# Nanobody substitutions at the face of a cupin domain

An aspartate lies on a β-strand amid hydrophobic side chains in the target, a cupin domain-containing protein from Actinomycetes. The binder was a 124-residue nanobody, numbered sequentially rather than by an antibody scheme. All structures and binding outcomes described here were computed, and none was measured.

Target sequence: MTAGSAPEFERVNLSAIPLDPVVAHAGQGTIRATTVVTGAQLAGGCNFIDVAELPPGTTIGAHRHTPAQEEFYLILAGRGLMRREDRTFEVGPGDLIRNPPGGLHGLSNTSDDVLRLFVFELSVGGDG

Starting nanobody: QVQLVESGGSLVQPGGSLRLSCAASGRTSSNMLMGWFRQAPGKEREFVAAIRLSDGSTNYADSAKGRFTLSRDNTKNTVYLQMNSLKPDDTAVYYCAAKMSSFGIESPSLVQYWGQGTQVTVSS

Structure prediction before any mutation:
């Protein structure tokens, strides 16, 4: 019931939310993640809101999204190395990184500290 | 939203093979994760394997590596779990699981949609 229900919240602290071990996109090591809000619970065209913690040395493997998906990574804490297509650049707190529809991206925690990530994905939909 | 229908559970002898199927219908997405969990009597539901429909990437629990193969047929929105060299310890109800997410599905708390389960029994 509660796991599949729409939890009512006005505010949640993302640092306090329970996370589970996962392997992301065939990446290196195990990261910790959860879904904060599913698309079924949202009024608009957002597919989900996820949060994750990447321990040092772990990665979200490089992967390409379909043309129907636009995804954003917001770095909440820590530092890492972002891959976007053929470019690689450092990222840190406050950085918002867009992966356009059909885009390729990946993220590596090359630091000694935990990297904390907020993710949301939008449907590429029809006209309103 | 998404409905999952499993099939293929059966009684088999140790060393045998079995193929489970799970068909997804409803509002599916190519970026969906689909996979399998199992629950043996008196135990918690545990992750077996998952595949991302968009690129076919897979992740297997240690207990499944080398013996189980997960595959997909995107034209039917169906995933298959080929189970070989079955052992009595593989006896469980196998549940299809699915989620739309950037990351993974390796824990029951991460699962968005569950199937009804299909019984696999390995005994002589």
């Amino acid at each position: 019931m509660t796991a599949g229900s729409a939890p009512e919240f006005e505010r949640v602290n993302l640092s306090a939310i329970p996370l589970d071990p996962v392997v992301a996109h065939a990446g290196q090591g195990t990261i910790r993640a959860t879904t904060v809000v599913t698309g079924a619970q949202l009024a608009g065209g957002c597919n989900f809101i996820d949060v994750a913690e990447l321990p040092p040395g772990t990665t979200i493997g490089a992967h390409r999204h379909t043309p129907a998906q636009e995804e954003f990574y917001l770095i909440l804490a820590g530092r890492g190395l972002m891959r976007r297509e053929d470019r690689t650049f450092e990222v840190g707190p406050g950085d918002l990184i867009r992966n356009p529809p059909g885009g390729l991206h990946g993220l590596s925690n090359t630091s000694d500290d935990v990297l904390r990530l907020f993710v949301f994905e939008l449907s590429v939909g029809g006209d309103g | 939203q998404v409905q999952l229908v499993e099939s293929g559970g059966s009684l088999v002898q140790p060393g045998g093979s079995l193929r489970l199927s799970c068909a997804a219908s409803g509002r599916t997405s190519s970026n969906m994760l689909m996979g399998w969990f199992r629950q043996a009597p008196g135990k918690e539901r545990e992750f077996v394997a998952a595949i991302r429909l968009s690129d076919g990437s897979t992740n297997y629990a240690d207990s499944a590596k080398g013996r189980f193969t997960l595959s997909r047929d995107n034209t039917k929105n169906t995933v298959y779990l080929q189970m070989n060299s079955l052992k009595p310890d593989d006896t469980a109800v196998y549940y299809c699981a699915a989620k739309m997410s950037s990351f993974g599905i390796e824990s029951p708390s991460l699962v968005q949609y569950w199937g009804q389960g299909t019984q696999v029994t390995v005994s002589s």

That aspartate, target Asp50, was met by the binder's CDR3 loop. Each step substituted binder residues in the template, the best design up to that point, and was compared with it.

## Step 1: R52L

Arg52 in CDR2 packed against target His25. With leucine there, predicted affinity fell and the template was kept. No reliable complex emerged; a short, branched side chain may cover the histidine ring poorly.

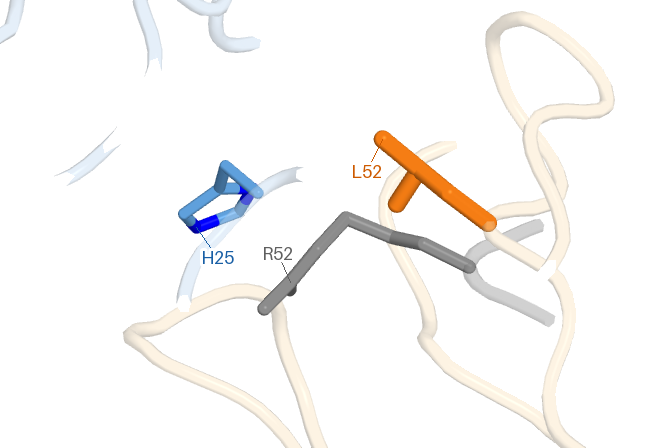
R52L beside target His25, with the old side chain gray, the new one orange and target residues blue. Throughout, dashed lines are the polar contacts of just the one model drawn; the text follows the consensus of the predictions, so the two can differ.

## Step 2: M100V

Met100 in CDR3 only grazed target Phe48. Valine was computed to be favorable, and M100V entered the template. Val100 packed against Phe48, and binder Val111 gained a backbone hydrogen bond to target Gly4. The compact, β-branched residue may have helped seat the loop.

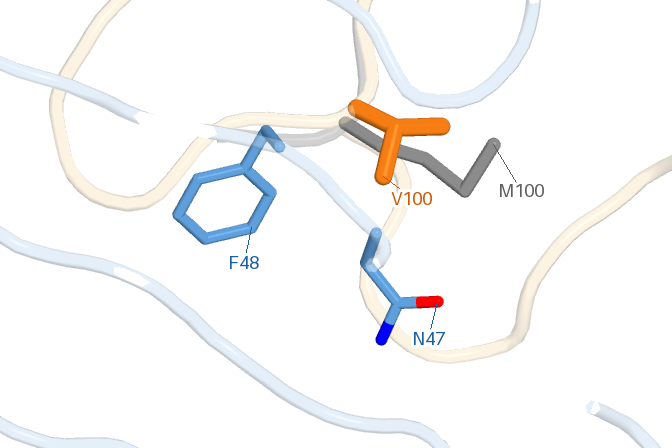
M100V with target Asn47 and Phe48.

## Step 3: S101D/F103G/L110T

In CDR3, Ser101 hydrogen-bonded to target Asp50, Phe103 filled a largely hydrophobic pocket including target Ile31, Ile60 and Val119, and Leu110 lay against target Asp20 and Thr34. The variant ranked far lower and had no dependable pose. Emptying the pocket and placing a carboxylate near Asp50 were both plausible causes.

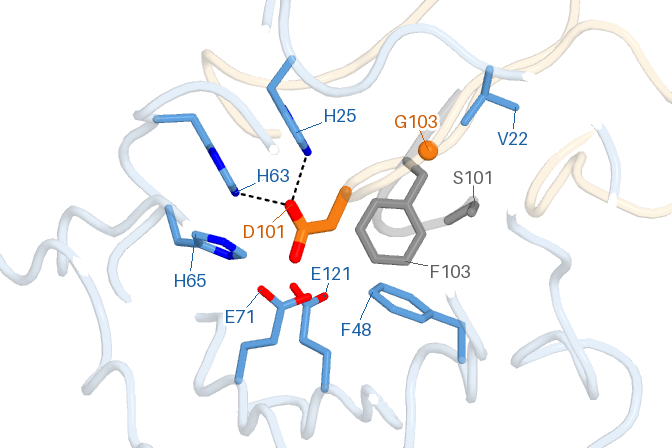
F103G and S101D with target His25, Phe48 and Glu71 among their neighbors.

## Step 4: R52F/S101G

Arg52 rested on target His25, while Ser101 bonded to target Asp50. Predicted affinity rose, and both substitutions were carried forward.

Phe52 packed on target Ala24 and His25, and Gly101 made only faint contact. Nearby, binder Asp55 bonded to His25 and packed on target His63, and binder Ser57 met His25, although the Gly4 bond disappeared. An aromatic ring may suit the histidine, and glycine may ease the loop's turn, but their contributions could not be separated.

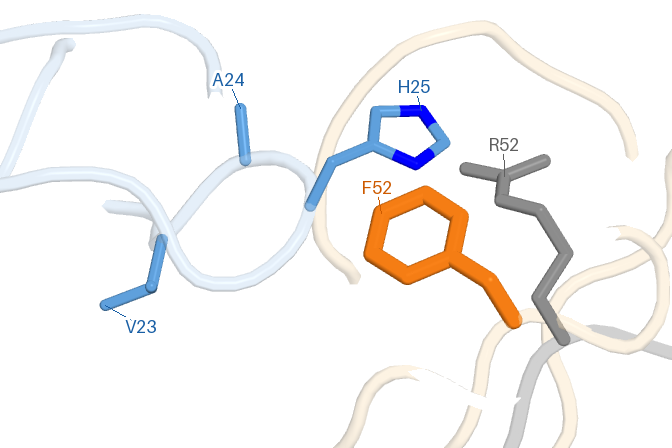
R52F with target Val23, Ala24 and His25.

## Step 5: S102A

Ser102 in CDR3 made backbone hydrogen bonds to target His25 and Asp50, packed on target Phe48 and bonded to target Glu71. Predicted affinity was essentially unchanged, so the template stood. Alanine lost the Glu71 bond but kept the other contacts, suggesting that the hydroxyl was dispensable.

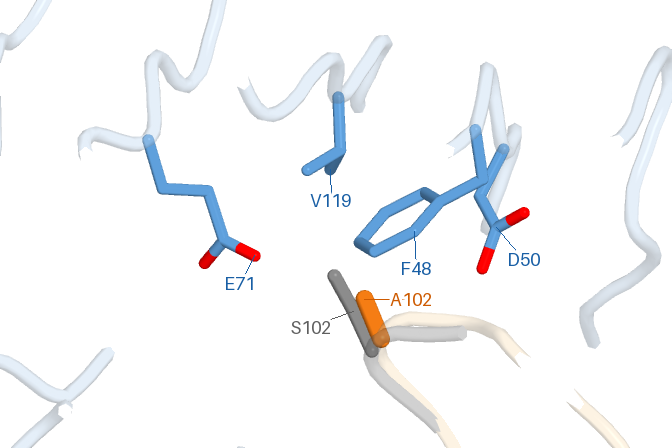
S102A with target Phe48, Asp50, Glu71 and Val119.

## Step 6: G104L/S109L

In CDR3, Gly104 brushed target Val22 and Val23, and Ser109 hydrogen-bonded to target Asp20. The pair was computed to be strongly unfavorable. Leu104 scarcely reached Val22, Leu109 merely skimmed the target's N-terminal segment, and binder Phe52, Asn59 and Glu106 lost packing contacts. Bulk at 104 may have distorted the loop, while leucine at 109 offered Asp20 no polar partner.

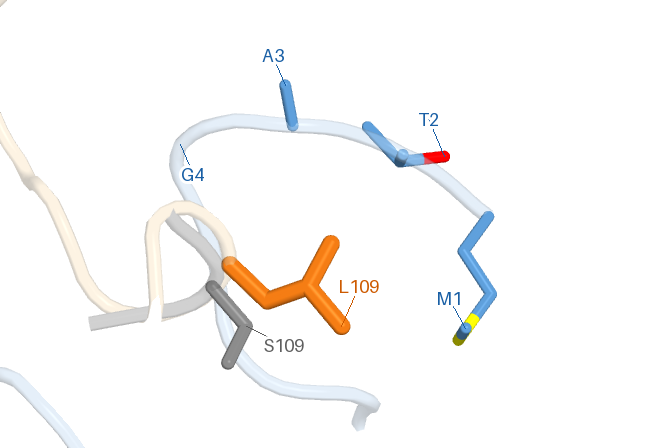
S109L near target Met1 to Gly4, with the old binder laid onto the new pose.

## Step 7: F52V/G101W/S107H

Phe52 covered target Ala24 and His25, Gly101 lay lightly against target Phe48 and Asp50, and Ser107 in CDR3 packed on target Asp20. This variant ranked much lower, and its placement was uncertain. Tryptophan probably needed more room than position 101 offered, though the other changes could also have hurt.

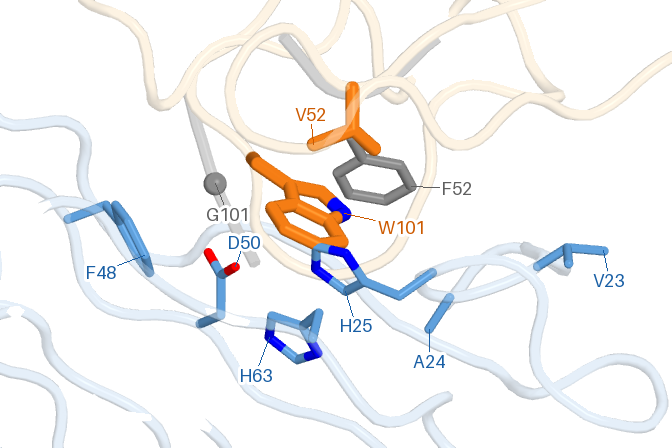
G101W and F52V near target His25, Phe48 and Asp50, with the variant laid onto the earlier design's pose.

## Step 8: F52W/F103Y

Phe52 sat on target Ala24 and His25; Phe103 contacted target Ile31, Ala33, Asp50, Ala52, Ile60, Leu117 and Val119. Predicted affinity fell sharply, with no convincing pose. Both replacements were aromatic, yet tyrosine might have buried an unpaired hydroxyl, or tryptophan might have crowded the histidine.

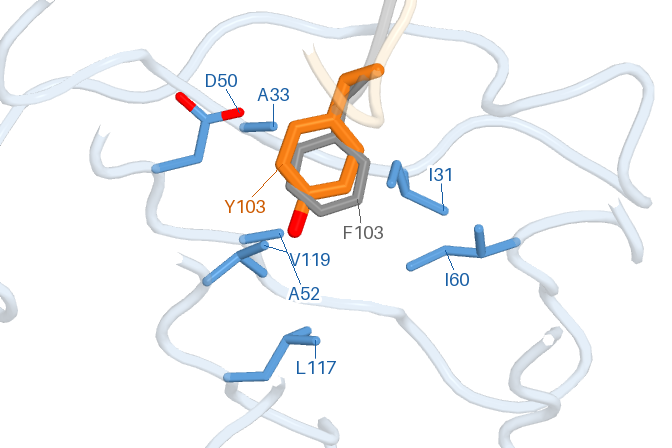
F103Y among target Ile31, Ala33, Asp50, Ala52, Ile60, Leu117 and Val119.

## Step 9: N31S

Asn31 in CDR1 hydrogen-bonded to target Glu121. Serine ranked about the same and was not adopted at this step. It bonded to both Glu121 and target Gln69, but binder Ser30 lost its own Gln69 bond and some packing elsewhere lapsed, so gains and losses may have cancelled.

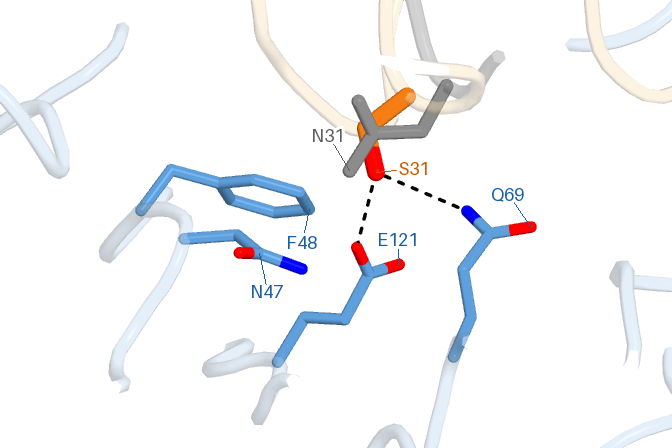
N31S with target Asn47, Phe48, Gln69 and Glu121.

## Step 10: N31S/S102A/S109R

Asn31, Ser102 and Ser109 hydrogen-bonded to target Glu121, Glu71 and Asp20, respectively. Together the substitutions were expected to enhance affinity, and all three joined the template.

Ser31 bonded to target Asn47, Gln69 and Glu121. Ala102 kept its backbone bonds and packed on target Phe48 and Asp50, while Arg109 formed a salt bridge with Asp20. Since the first two substitutions were neutral singly, the charge pair was a likely contributor, but S109R was never tested alone.

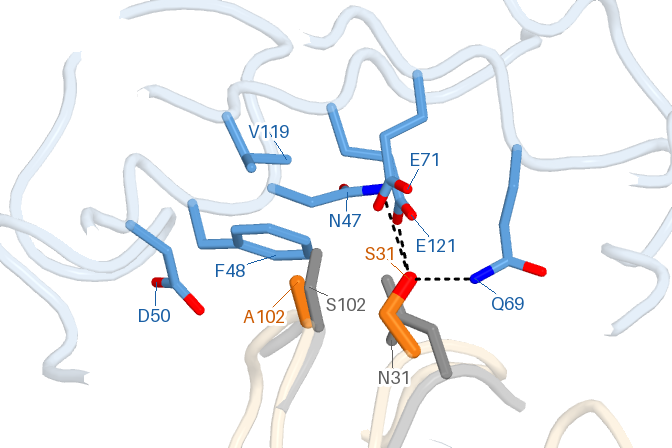
S102A and N31S with target Asn47, Phe48, Asp50, Gln69, Glu71 and Glu121.

## Step 11: Y113F

Tyr113, at the end of CDR3, had marginal contact with target Ala40. The change was computed to be neutral, and tyrosine stayed. Phe113 made no persistent target contact, as suited a peripheral position.

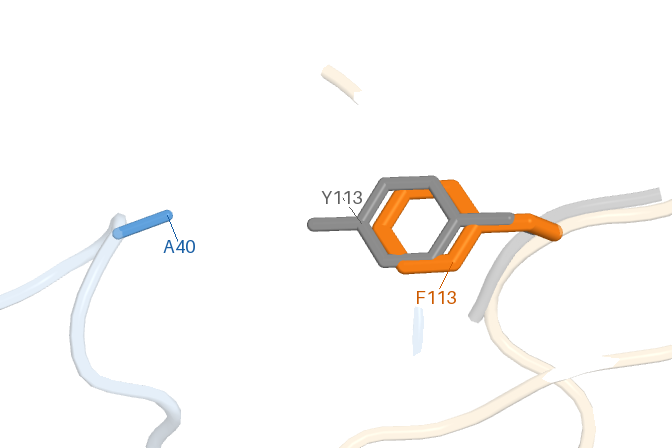
Y113F near target Ala40.

## Step 12: F52Y/A102R/F103Q

Phe52 lay on target Ala24 and His25, Ala102 bonded through its backbone to His25 and target Asp50, and Phe103 occupied the pocket. Predicted affinity was far lower.

Tyr52 bonded to the His25 backbone, and Arg102 gained a salt bridge to target Glu121 while losing the Asp50 bond. Gln103 touched only target Ala33 and Asp50, and binder Asp55 and Ser57 lost their histidine contacts. New polar bonds apparently could not repay these losses.

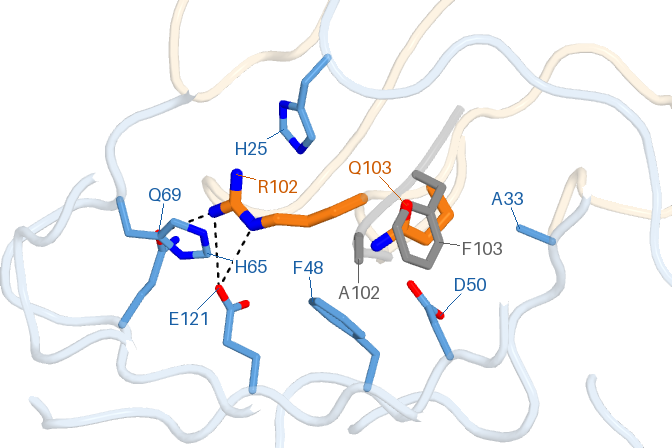
F103Q and A102R with target His25, Ala33, Phe48, Asp50 and Glu121.

## Step 13: S107A

Ser107 packed against target Asp20. Predicted affinity held level, leaving the template as it was. Alanine made the same contact, which evidently needed no hydroxyl.

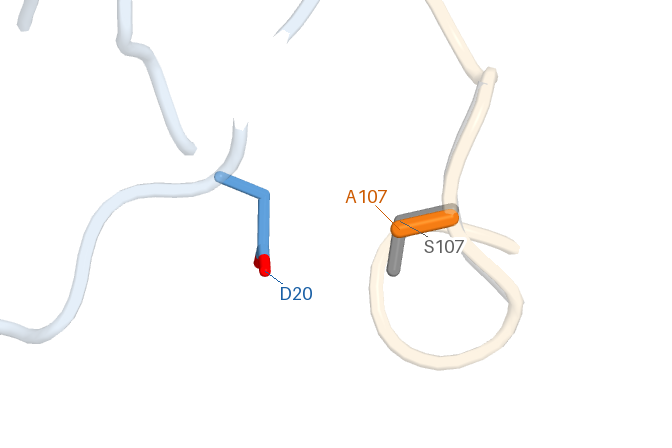
S107A beside target Asp20.

## Step 14: I105R/L110F

Ile105 in CDR3 grazed target Val22, and Leu110 packed on target Asp20 and Thr34. The pair was expected to reduce affinity greatly. The pose shifted: Arg105 reached Asp20, Phe110 hardly touched it, and binder Phe52, Asp55 and Glu106 lost contacts. The larger side chains may have pushed the nanobody out of register.

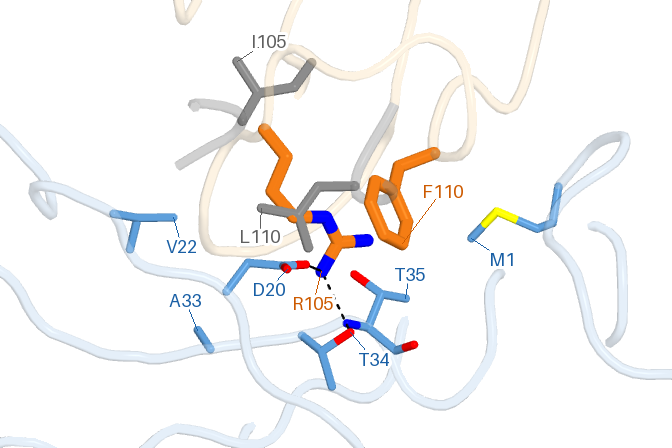
L110F and I105R with target Asp20, Val22 and Thr34 among their neighbors.

## Step 15: S31D

Ser31 hydrogen-bonded to target Asn47, Gln69 and Glu121. Aspartate ranked about equally, and serine was retained. Asp31 gave up those bonds and put a negative charge near Glu121, so the contacts did not explain the tolerance.

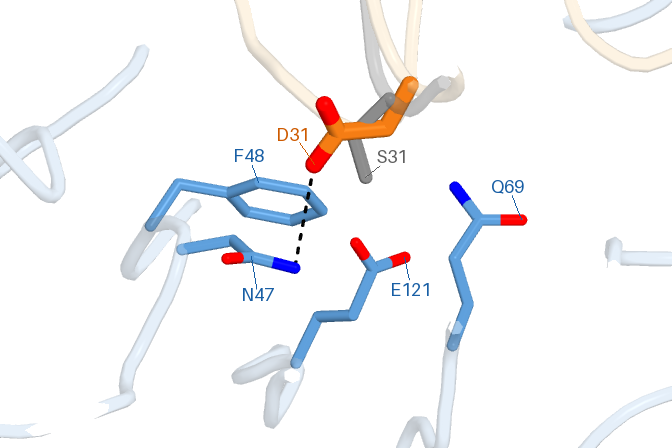
S31D with target Asn47, Phe48, Gln69 and Glu121.

## Step 16: G104R

Gly104 lay in slight contact with target Val22 and Val23. Arginine was computed to be highly unfavorable, and no trustworthy complex formed. This single substitution suggested that the position lacked room for a large side chain or needed a backbone conformation peculiar to glycine.

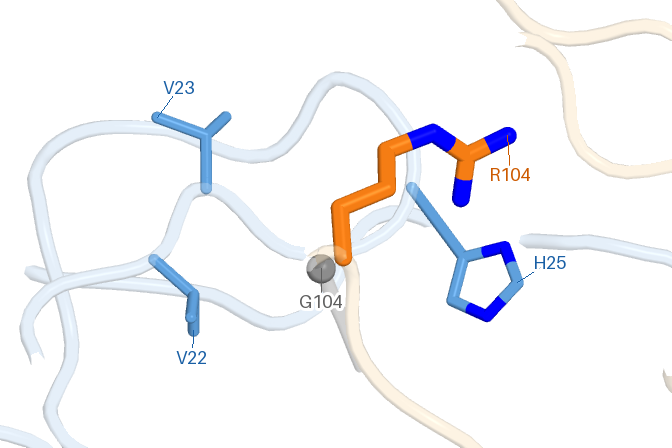
G104R with target Val22, Val23 and His25.

## Step 17: S54R/G101L/F103M

Ser54 in CDR2 skimmed target His25, Arg64, Thr66 and Gln69; Gly101 lay near target Thr35, Phe48 and Asp50; Phe103 filled the pocket. Predicted affinity fell steeply, and the pose was unresolved. Repulsion from Arg64, crowding at 101 and a poorer pocket fit by flexible methionine were all possible.

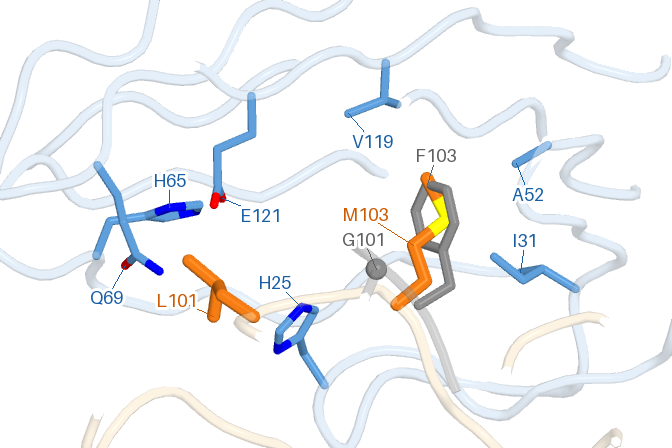
F103M and G101L with target His25, Ile31, Ala52 and Val119 among their neighbors.

## Step 18: F52L/G101P/G104A

Phe52 packed on target Ala24 and His25, while the glycines lightly flanked the pocket, Gly101 near target Asp50 and Gly104 near target Val22. The variant ranked far lower, without a credible pose. Replacing both glycines may have restricted the loop, and leucine at 52 had already been unfavorable in step 1.

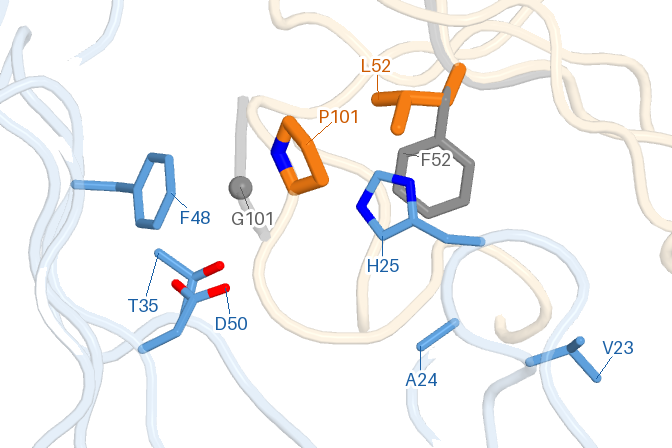
G101P and F52L near target His25, Phe48 and Asp50, with the variant laid onto the earlier design's pose.

## The final design

The best design came from step 10 and carried N31S/R52F/M100V/S101G/S102A/S109R. Its predicted affinity was far higher than that of the starting nanobody, and its interface was modelled with confidence.

Final nanobody: QVQLVESGGSLVQPGGSLRLSCAASGRTSSSMLMGWFRQAPGKEREFVAAIFLSDGSTNYADSAKGRFTLSRDNTKNTVYLQMNSLKPDDTAVYYCAAKVGAFGIESPRLVQYWGQGTQVTVSS

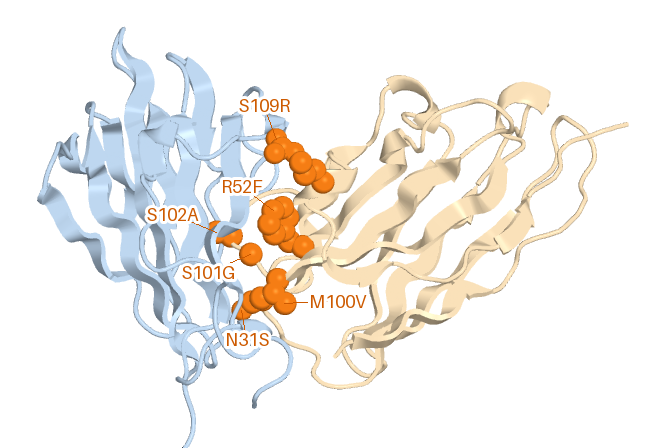
The final complex, with the target pale blue, the binder pale orange and side chains that differ from the start as orange spheres.

## What this target wants

The predictions favored phenylalanine at binder position 103, in the pocket lined by target Ile31, Ile60, Leu117 and Val119. Every variant replacing it ranked far lower, though each carried other substitutions. Around it, they favored a compact loop: Val100, Gly101, alanine or serine at 102 with backbone bonds to target His25 and Asp50, and Gly104.

Beyond the pocket, the favored design set binder Phe52, Asp55 and Ser57 against target His25, paired Arg109 with target Asp20, and rested Leu110 on Asp20 and target Thr34. Binder positions 31, 107 and 113 tolerated the modest changes tried.

The predictions argued against bulk at 101 or 104, aliphatic side chains at 52, and trading the pocket's hydrophobic packing for polar bonds.